Fitting a nanobody to a HIT domain protein

How does a binder grip a surface where greasy and polar groups lie side by side? This site on a HIT domain-containing protein from Bacteria candidate phyla, built largely of loops, mixes isoleucines and a proline with charged side chains and exposed backbone. A nanobody must cover the hydrophobic parts without leaving buried polar groups unpaired. Every structure and binding outcome here is a computed prediction, with no measurements behind it.

Target sequence: MAETIFSKIIKREIPSTIRFEDEDFIVINDIYPKAPVHVLIIPKKAYESLEAVDLNDDIFYAKLLKKARQVAKELGISDNYKIFMNIGKDVQDIQHLHLHLMGGWKNKEQKSLFSE

Starting nanobody: QVQLVESGGGSVQAGGSLRLSCAASGYTLSGYFVAWFRQAPGKGDERVAVILVRDGAANYADSVKGRFTISQDNAKNTVYLQMNSLKPEDTALYYCASFKIKGGKIGPKNWGQGTQVTVSS

Computed backbone of the complex, before any changes:
Amino acid sequence: MAETIFSKIIKREIPSTIRFEDEDFIVINDIYPKAPVHVLIIPKKAYESLEAVDLNDDIFYAKLLKKARQVAKELGISDNYKIFMNIGKDVQDIQHLHLHLMGGWKNKEQKSLFSE
Amino acid sequence: QVQLVESGGGSVQAGGSLRLSCAASGYTLSGYFVAWFRQAPGKGDERVAVILVRDGAANYADSVKGRFTISQDNAKNTVYLQMNSLKPEDTALYYCASFKIKGGKIGPKNWGQGTQVTVSS
């Protein structure tokens, strides 16, 4: 897999605000946020997309979802948040697996304004 | 007209300090990466520091860690390089550039002209 901007961030070649990091994941601010809180959860093992992950790697799938829940709690948005991935060359801007985590809206009206 | 202008260069004795400024006009630096580079005589360019403006995240070259600090003043549309404990090896033309990352790609850079720093023994 070719080196991506996320690979460069993990190597500290490009600066990013790192909210959390462990041996498996790095969690950074999105530089074009679409919510009051918008972070990216990025596995340090580089995959092009979710489709590149071995279906039998149950631990990876569990770790990713658990990390998302933990990050939502640490950021104070556990009451209301959204997670999603863009999968495929026509929807991913960066061919490096990452999970979006968004929240922090005061109400549904504010959320609608951010979706614009 | 978009411009980056450096200032604050000069001559200083080893162990001294200087603060360089990189001021933008014609556009707002918020959301840009701003990097400081230096070019010593007979050497290639070295990126010494980079900041994501407004966010505040910054990285440094190993040669300057602990001595140089990059910072921002968003009201003045300016990025600073505070250089402490200067060494003769820090003598170089210092210049800044701004760029954005879009779609995971580094976009076009806007370059400054440079400001000379000379550190004497």
């Amino acid at each position: 897999m070719a080196e991506t901007i996320f690979s460069k961030i993990i190597k500290r070649e490009i600066p990013s605000t790192i909210r959390f990091e462990d041996e498996d994941f790095i969690v950074i601010n999105d530089i074009y946020p679409k919510a009051p809180v918008h972070v990216l959860i990025i596995p340090k093992k580089a995959y092009e997309s979710l489709e590149a992950v071995d279906l039998n790697d149950d631990i990876f799938y569990a770790k990713l979802l658990k990390k998302a829940r933990q990050v939502a709690k640490e950021l104070g948005i556990s009451d209301n948040y959204k997670i999603f991935m863009n999968i495929g060359k026509d929807v991913q801007d960066i061919q490096h697996l990452h999970l979006h985590l968004m929240g922090g809206w005061k109400n549904k009206e504010q959320k609608s304004l951010f979706s614009e | 007209q978009v411009q980056l202008v450096e200032s604050g260069g000069g001559s200083v004795q080893a162990g001294g300090s200087l603060r360089l400024s990189c001021a933008a006009s014609g556009y707002t630096l918020s959301g840009y990466f701003v990097a400081w580079f230096r070019q010593a005589p007979g050497k290639g360019d070295e990126r010494v520091a980079v900041i994501l403006v407004r966010d505040g995240a910054a990285n440094y070259a190993d040669s300057v860690k602990g001595r140089f600090t990059i910072s921002q003043d968003n009201a003045k549309n300016t990025v600073y390089l505070q250089m402490n404990s200067l060494k003769p090896e820090d003598t170089a033309l210092y210049y800044c550039a701004s760029f954005k990352i879009k779609g995971g790609k580094i976009g076009p850079k806007n370059w400054g002209q440079g400001t000379q720093v000379t550190v004497s023994s």

Numbering runs sequentially along each chain, without an antibody scheme, and residues belong to the nanobody unless assigned to the target. Initially, F33, V50, A57 and N59 surround target P15, framework R47 hydrogen-bonds to the backbone of target E13, and I101 reaches target I5. Each mutant is compared with the working design, the best so far. Mutations come in pairs, so individual effects are inferred.

In CDR3, I101 packs against target I5 and makes a backbone hydrogen bond to target Y32, while G104 grazes target I5 and I94. Should I expect I101->L with G104->T to boost binding?

Result: No, expect a steep decline. The mutant has no reliable pose. Leucine branches differently and threonine restricts a flexible glycine position, so either could distort the loop.

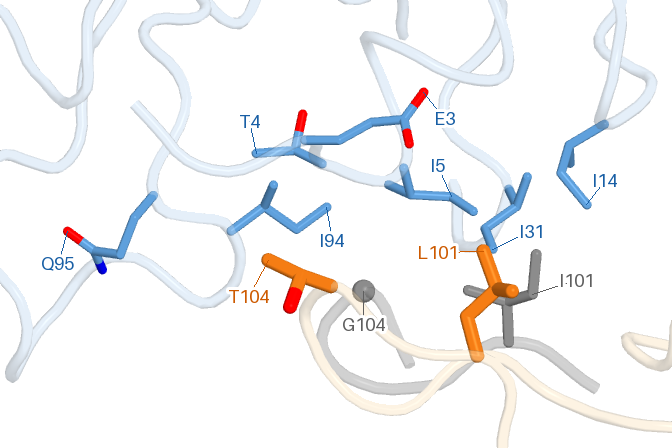
I101->L and G104->T near target I5, I14 and I94, with old side chains gray, new ones orange and target residues blue. Only one of the repeated predictions is pictured each time, with dashes for its possible hydrogen bonds; only those that persist from model to model count as bonds in the text.

I101 rests on target I5, and I106, also in CDR3, skims target I14. Is the I101->V, I106->V mutant predicted to strengthen or weaken binding?

Result: Predicted to weaken it greatly, with no dependable binding mode. Each valine is a carbon shorter, possibly leaving hydrophobic space unfilled.

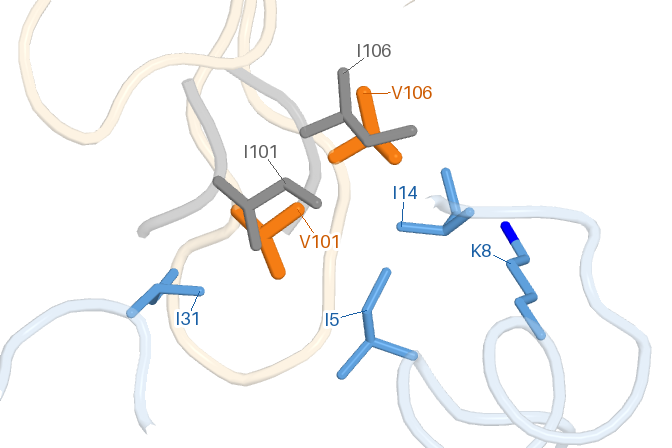
I101->V and I106->V beside target I5, K8 and I14.

N59 in CDR2 hydrogen-bonds to the backbone of target R12 and touches target P15; I106 lies at the edge of target I14. Is predicted binding better after N59->I and I106->Y, or not?

Result: Not better; about unchanged, so the starting design stays. I59 packs against target E13, I14 and P15, and Y106 against target I14. Extra packing may offset the lost hydrogen bond.

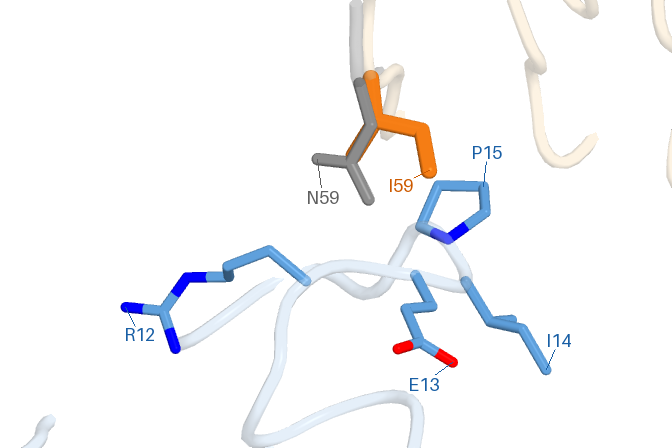
N59->I alongside target R12, E13, I14 and P15.

N59 meets target R12 and P15, while K100 in CDR3 only brushes target Y32. What's the predicted binding verdict on N59->E with K100->R?

Result: Favorable: stronger binding, and both mutations enter the working design. E59 packs against target R12 and P15, and R100 remains peripheral. The backbone bond at 59 disappears, as does a hydrogen bond from D55 to target N29. Glutamate may suit the nearby positive arginine, although no salt bridge appears.

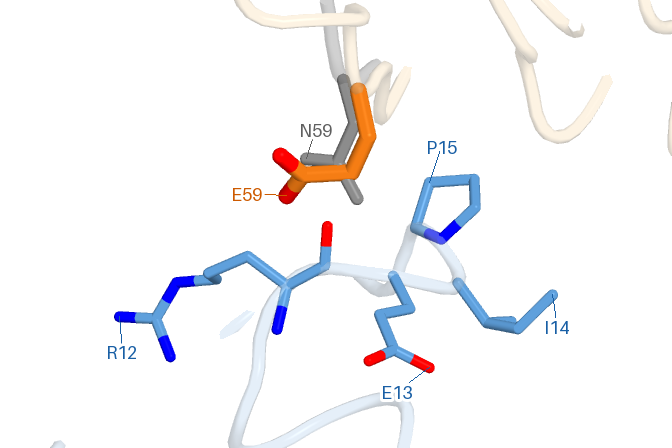
N59->E next to target R12 and P15.

V50 in CDR2 sits against target P15, and G103 in CDR3 just reaches target D93 and I94. Do V50->L and G103->Y leave predicted binding better or worse than the working design's?

Result: Much worse. Yet L50 adds target I14 to its contacts, Y103 meets target D93, and L52 settles against target I31. These gains don't explain the decline; the extra bulk may strain the fit.

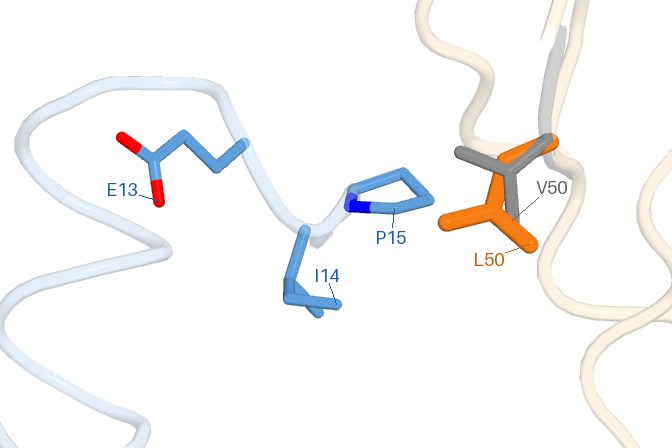
V50->L near target E13, I14 and P15.

F33 in CDR1 covers target I14 and P15, and D55 in CDR2 hydrogen-bonds to target T17. Is predicted binding worse or better with F33->Y and D55->Q?

Result: Better, and both are carried forward. Y33 keeps the ring packing and adds a hydrogen bond to the backbone of target P15. Q55 retains target T17 and also bonds to the backbone of target D30, while L52 packs against target I31. Both substitutions can donate hydrogen bonds, which probably suits this exposed backbone.

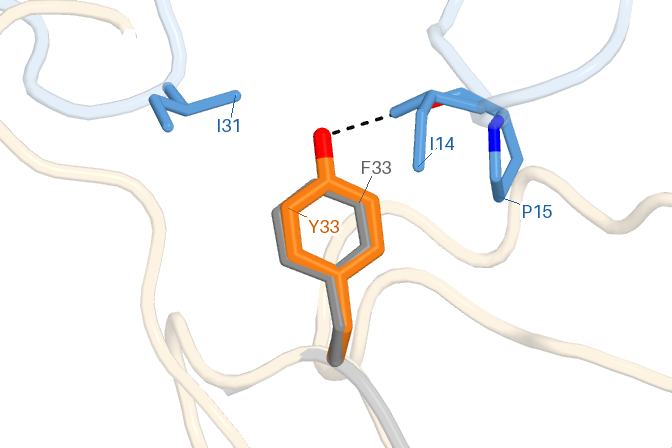
F33->Y with target I14, P15 and I31.

E59 lies against target R12 and P15, and R100 grazes target Y32. Should I expect the reversions E59->N and R100->K to boost binding?

Result: No, expect a decline. N59 recovers its bond to the backbone of target R12, and K100 stays marginal. That bond apparently matters less than what the glutamate and arginine pair supplies.

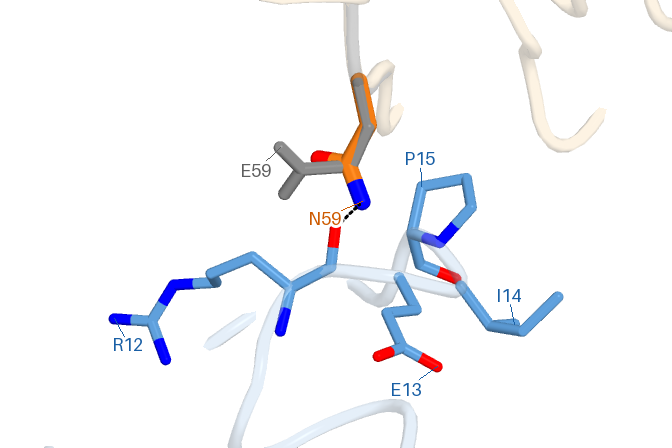
E59->N beside target R12 and P15.

L52 in CDR2 contacts target I31, while Q55 bonds to target T17 and the backbone of target D30. Is the L52->D, Q55->D mutant predicted to strengthen or weaken binding?

Result: Predicted to weaken it sharply, leaving no credible pose. Earlier designs accommodate D55, so suspicion falls more on D52, which puts a charge where leucine meets a hydrophobic side chain.

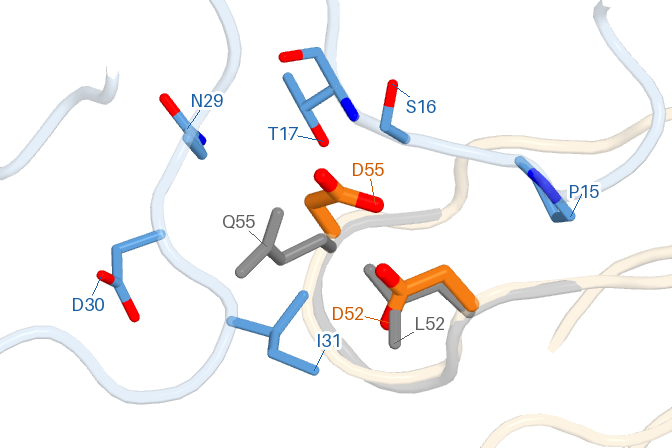
L52->D and Q55->D, overlaid on the working design's pose, near target T17, D30 and I31.

A57 in CDR2 nestles against target P15 and S16, and K102 in CDR3 scarcely reaches target Y32. Is predicted binding better after A57->P and K102->S, or not?

Result: It's worse. Both positions keep their contacts, but L52 leaves target I31 and Q55 loses its bond to target D30. Proline's rigid backbone may shift CDR2.

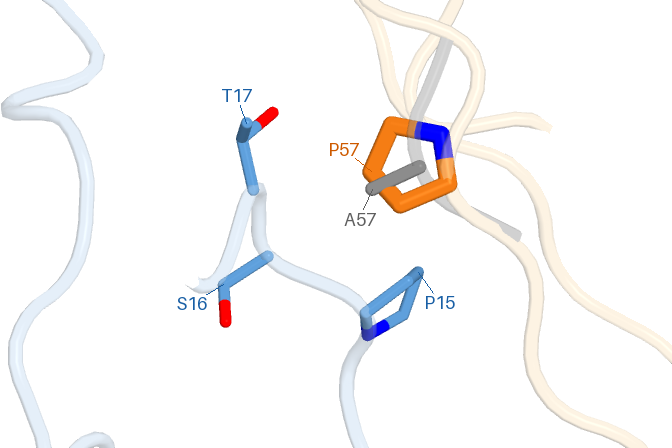
A57->P against target P15, S16 and T17.

Y33 covers target I14 and P15 and bonds to the latter's backbone; G104 skims target I5 and I94. What's the predicted binding verdict on Y33->R with G104->H?

Result: Unfavorable: far weaker binding, with no trustworthy placement. Arginine replaces a well-seated ring with a flexible charge, and histidine may crowd CDR3.

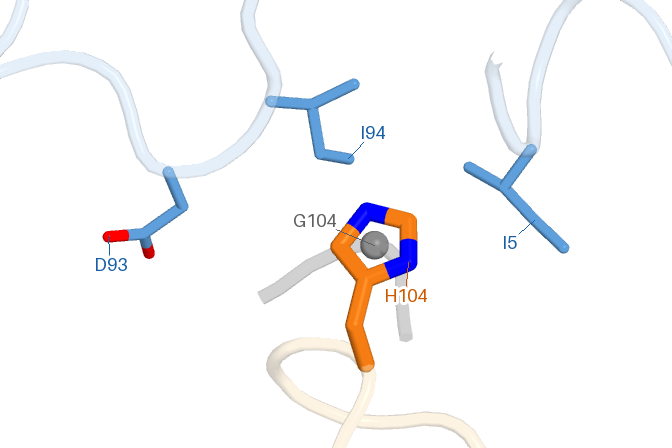
G104->H, overlaid on the working design's pose, near target I5, D93 and I94.

I101 now touches target I5 and I14 and bonds through its backbone to target Y32, with G104 still close to target I5 and I94. Do I101->L and G104->S leave predicted binding better or worse?

Result: Worse. L101 keeps target I5 but trades target I14 for I31 and loses the backbone bond. S104 meets target T4, and Y33 picks up target I31. The loop seems to settle differently, at the cost of an anchoring bond.

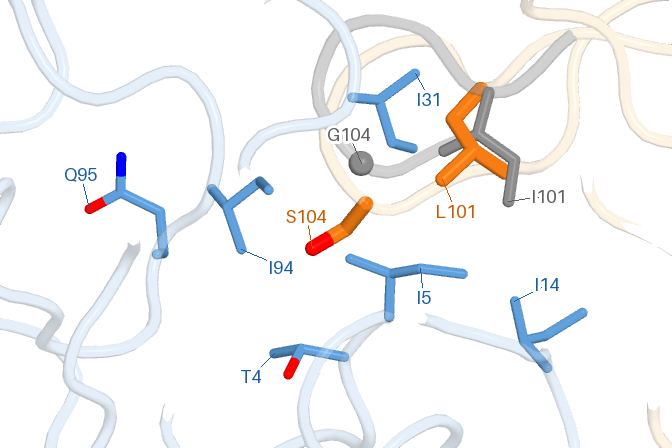
I101->L and G104->S among target T4, I5, I14 and I31.

R54 in CDR2 has no lasting target contact, and G103 hardly touches target D93 and I94. Is predicted binding worse or better with R54->E and G103->R?

Result: Better, and this becomes the working design. R103 packs against target D93 and forms a salt bridge with it, although L52 loses target I31. The charge pair is the likeliest cause, since E54 makes no steady contact, but an indirect contribution from E54 remains possible.

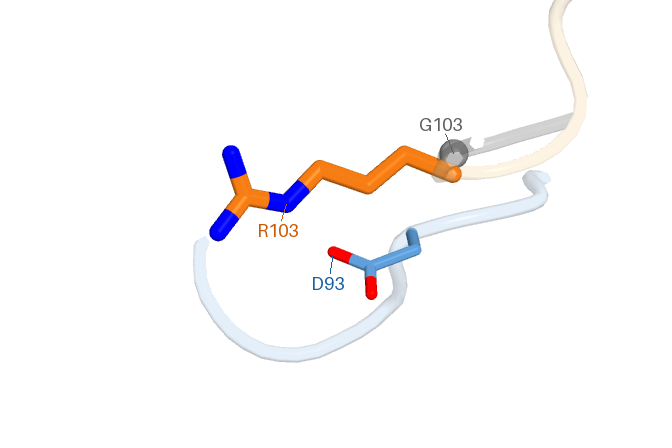
G103->R beside target D93.

Y33 packs against target I14 and P15 with a hydrogen bond to the proline's backbone, and R100 brushes target Y32. Should I expect Y33->W with R100->F to boost binding?

Result: No, expect a large decline, with no convincing pose. Tryptophan lacks the hydroxyl and may be too broad, while phenylalanine removes a charge from CDR3.

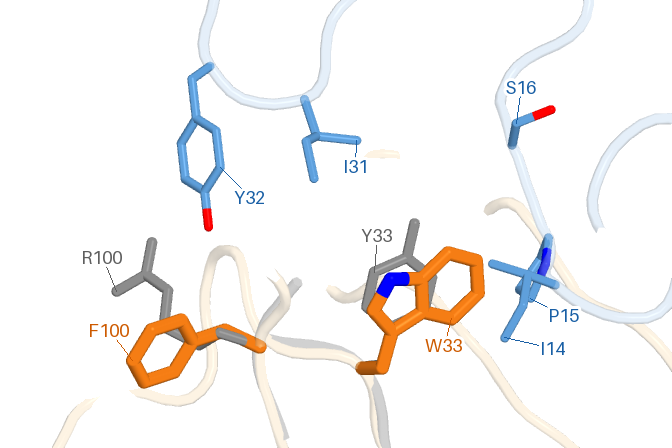
Y33->W and R100->F, overlaid on the working design's pose, near target I14, P15 and Y32.

Q55 hydrogen-bonds to target T17, and R103 pairs with target D93. Is the Q55->I, R103->G mutant predicted to strengthen or weaken binding?

Result: Predicted to weaken it severely, and the pose is uncertain. Neither replacement can supply the lost polar interaction. Earlier designs dock with G103, suggesting that isoleucine at 55 contributes to the damage.

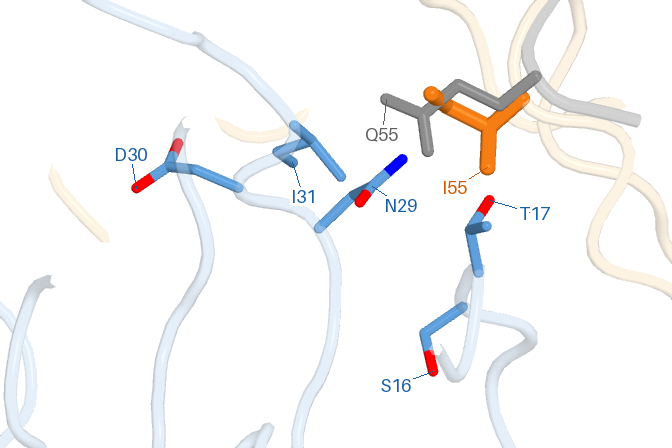
Q55->I, overlaid on the working design's pose, near target T17, N29 and D30.

I51 in CDR2 and R100 make only glancing contact, with target P15 and Y32 respectively. Is predicted binding better after I51->K and R100->V, or not?

Result: It's far worse, with no reliable docking. Such light contacts don't explain it. Position 51 usually faces a nanobody's core, where lysine could disturb the support for CDR2.

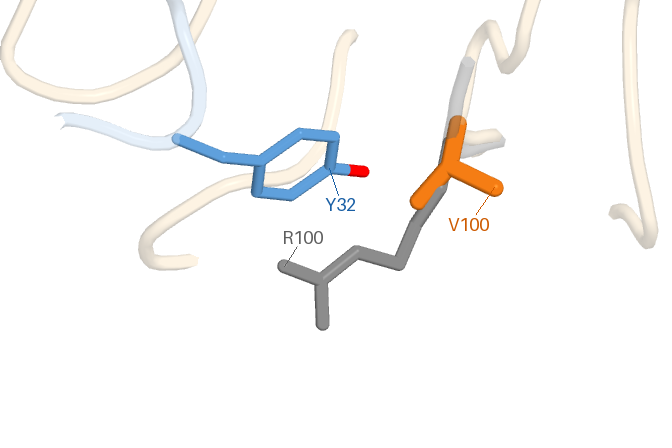
R100->V, overlaid on the working design's pose, beside target Y32.

R100 skirts target Y32, while I101 bonds to that residue through its backbone and packs against target I5. What's the predicted binding verdict on R100->S with I101->S?

Result: Unfavorable: much weaker binding. S100 stays marginal, and S101 only grazes target I5 and I31, without the backbone bond. L52 regains target I31, but serine is probably too small and polar to replace isoleucine.

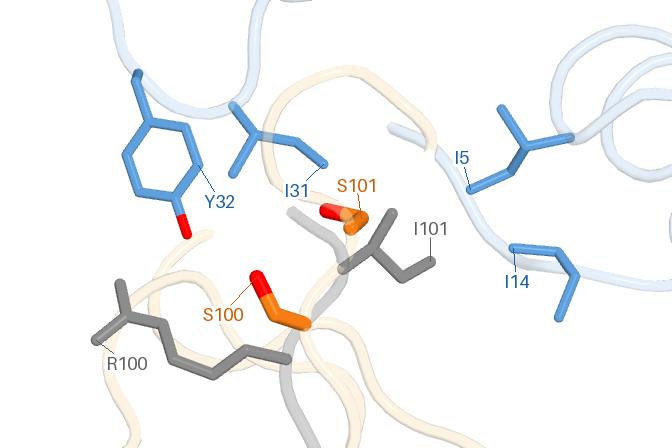
R100->S and I101->S near target I5, I31 and Y32.

A58 in CDR2 lightly touches target P15, and E59 rests against target R12 and P15. Do A58->P and E59->Y leave predicted binding better or worse?

Result: Far worse, with no dependable pose. Proline could disrupt the nanobody's strand here, and tyrosine swaps a negative charge for a bulky ring.

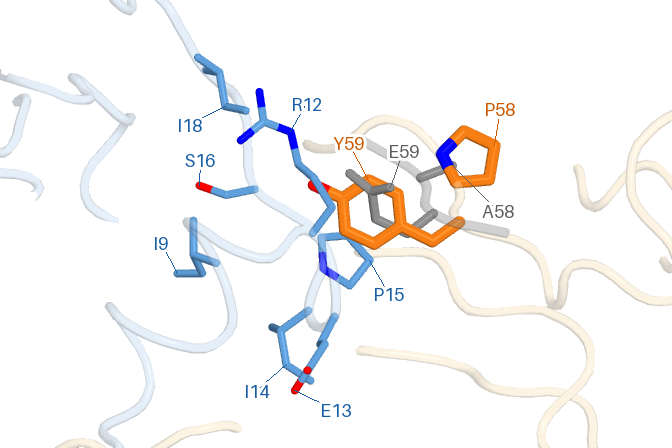
A58->P and E59->Y near target R12, E13 and P15.

I101 holds target I5 and bonds to target Y32, while I106 skims target K8 and I14. Is predicted binding worse or better with I101->D and I106->K?

Result: Much worse, and no clear pose emerges. Aspartate would press a charge against target I5, and lysine may repel target K8.

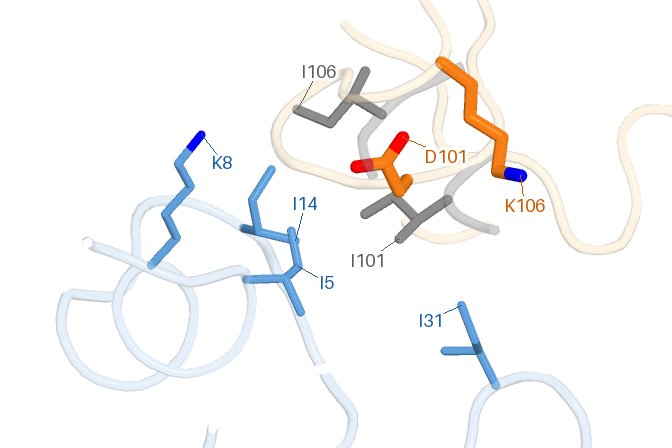
I101->D and I106->K, overlaid on the working design's pose, near target I5, K8 and I14.

A57 fits against target P15 and S16, and E59 against target R12 and P15. Should I expect A57->Q with E59->F to boost binding?

Result: No, expect a steep decline, with the placement uncertain. Both larger side chains may crowd the target loop around P15.

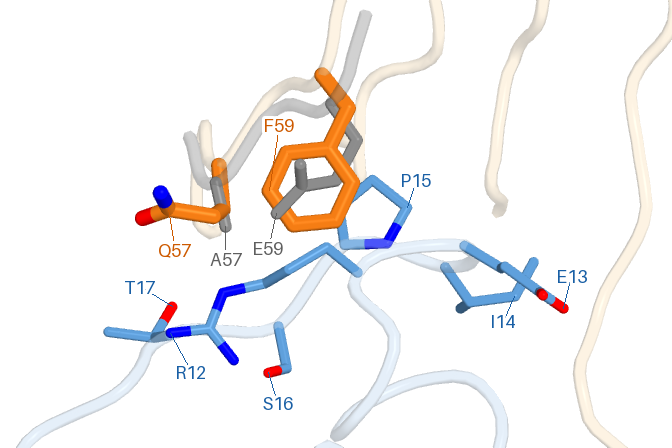
A57->Q and E59->F, overlaid on the working design's pose, near target R12, P15 and S16.

The best design overall carries F33->Y, R54->E, D55->Q, N59->E, K100->R and G103->R. Its modelled interface is confident, and its predicted binding is far better than the starting nanobody's.

Final nanobody: QVQLVESGGGSVQAGGSLRLSCAASGYTLSGYYVAWFRQAPGKGDERVAVILVEQGAAEYADSVKGRFTISQDNAKNTVYLQMNSLKPEDTALYYCASFRIKRGKIGPKNWGQGTQVTVSS

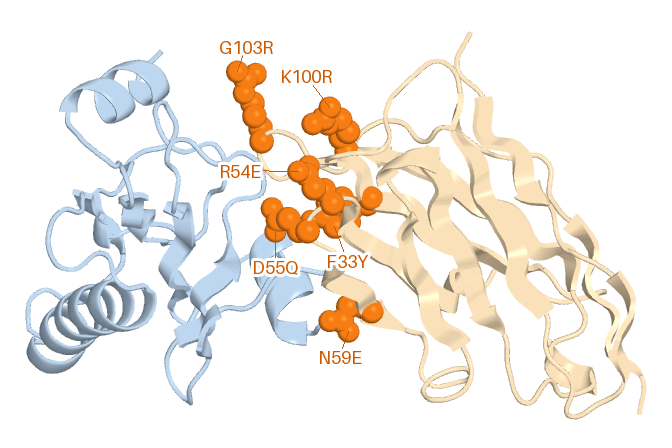
The whole final complex, with the target pale blue, the nanobody pale orange and side chains that differ from the start as orange spheres.

What does this target want from a binder? The predictions favor a close fit around target I14 and P15: tyrosine at 33 for packing and a backbone hydrogen bond, with compact V50 and A57 alongside. They favor isoleucine at 101 against target I5, keeping the backbone bond to target Y32. Around these sit polar partners: R47 for the backbone of target E13, glutamine at 55 for target T17, glutamate at 59 beside target R12, and arginine at 103 for target D93. R100 and E54 accompany gains without a clear contact role.

The predictions disfavor mutants that replace I101 or G104, put charges at hydrophobic 51 or 52, introduce proline at 57 or 58, place aromatic rings at 59, or change Y33 to arginine or tryptophan, though paired mutations leave individual blame uncertain. Overall, they favor preserving the snug hydrophobic contacts and adding well-matched polar groups around them.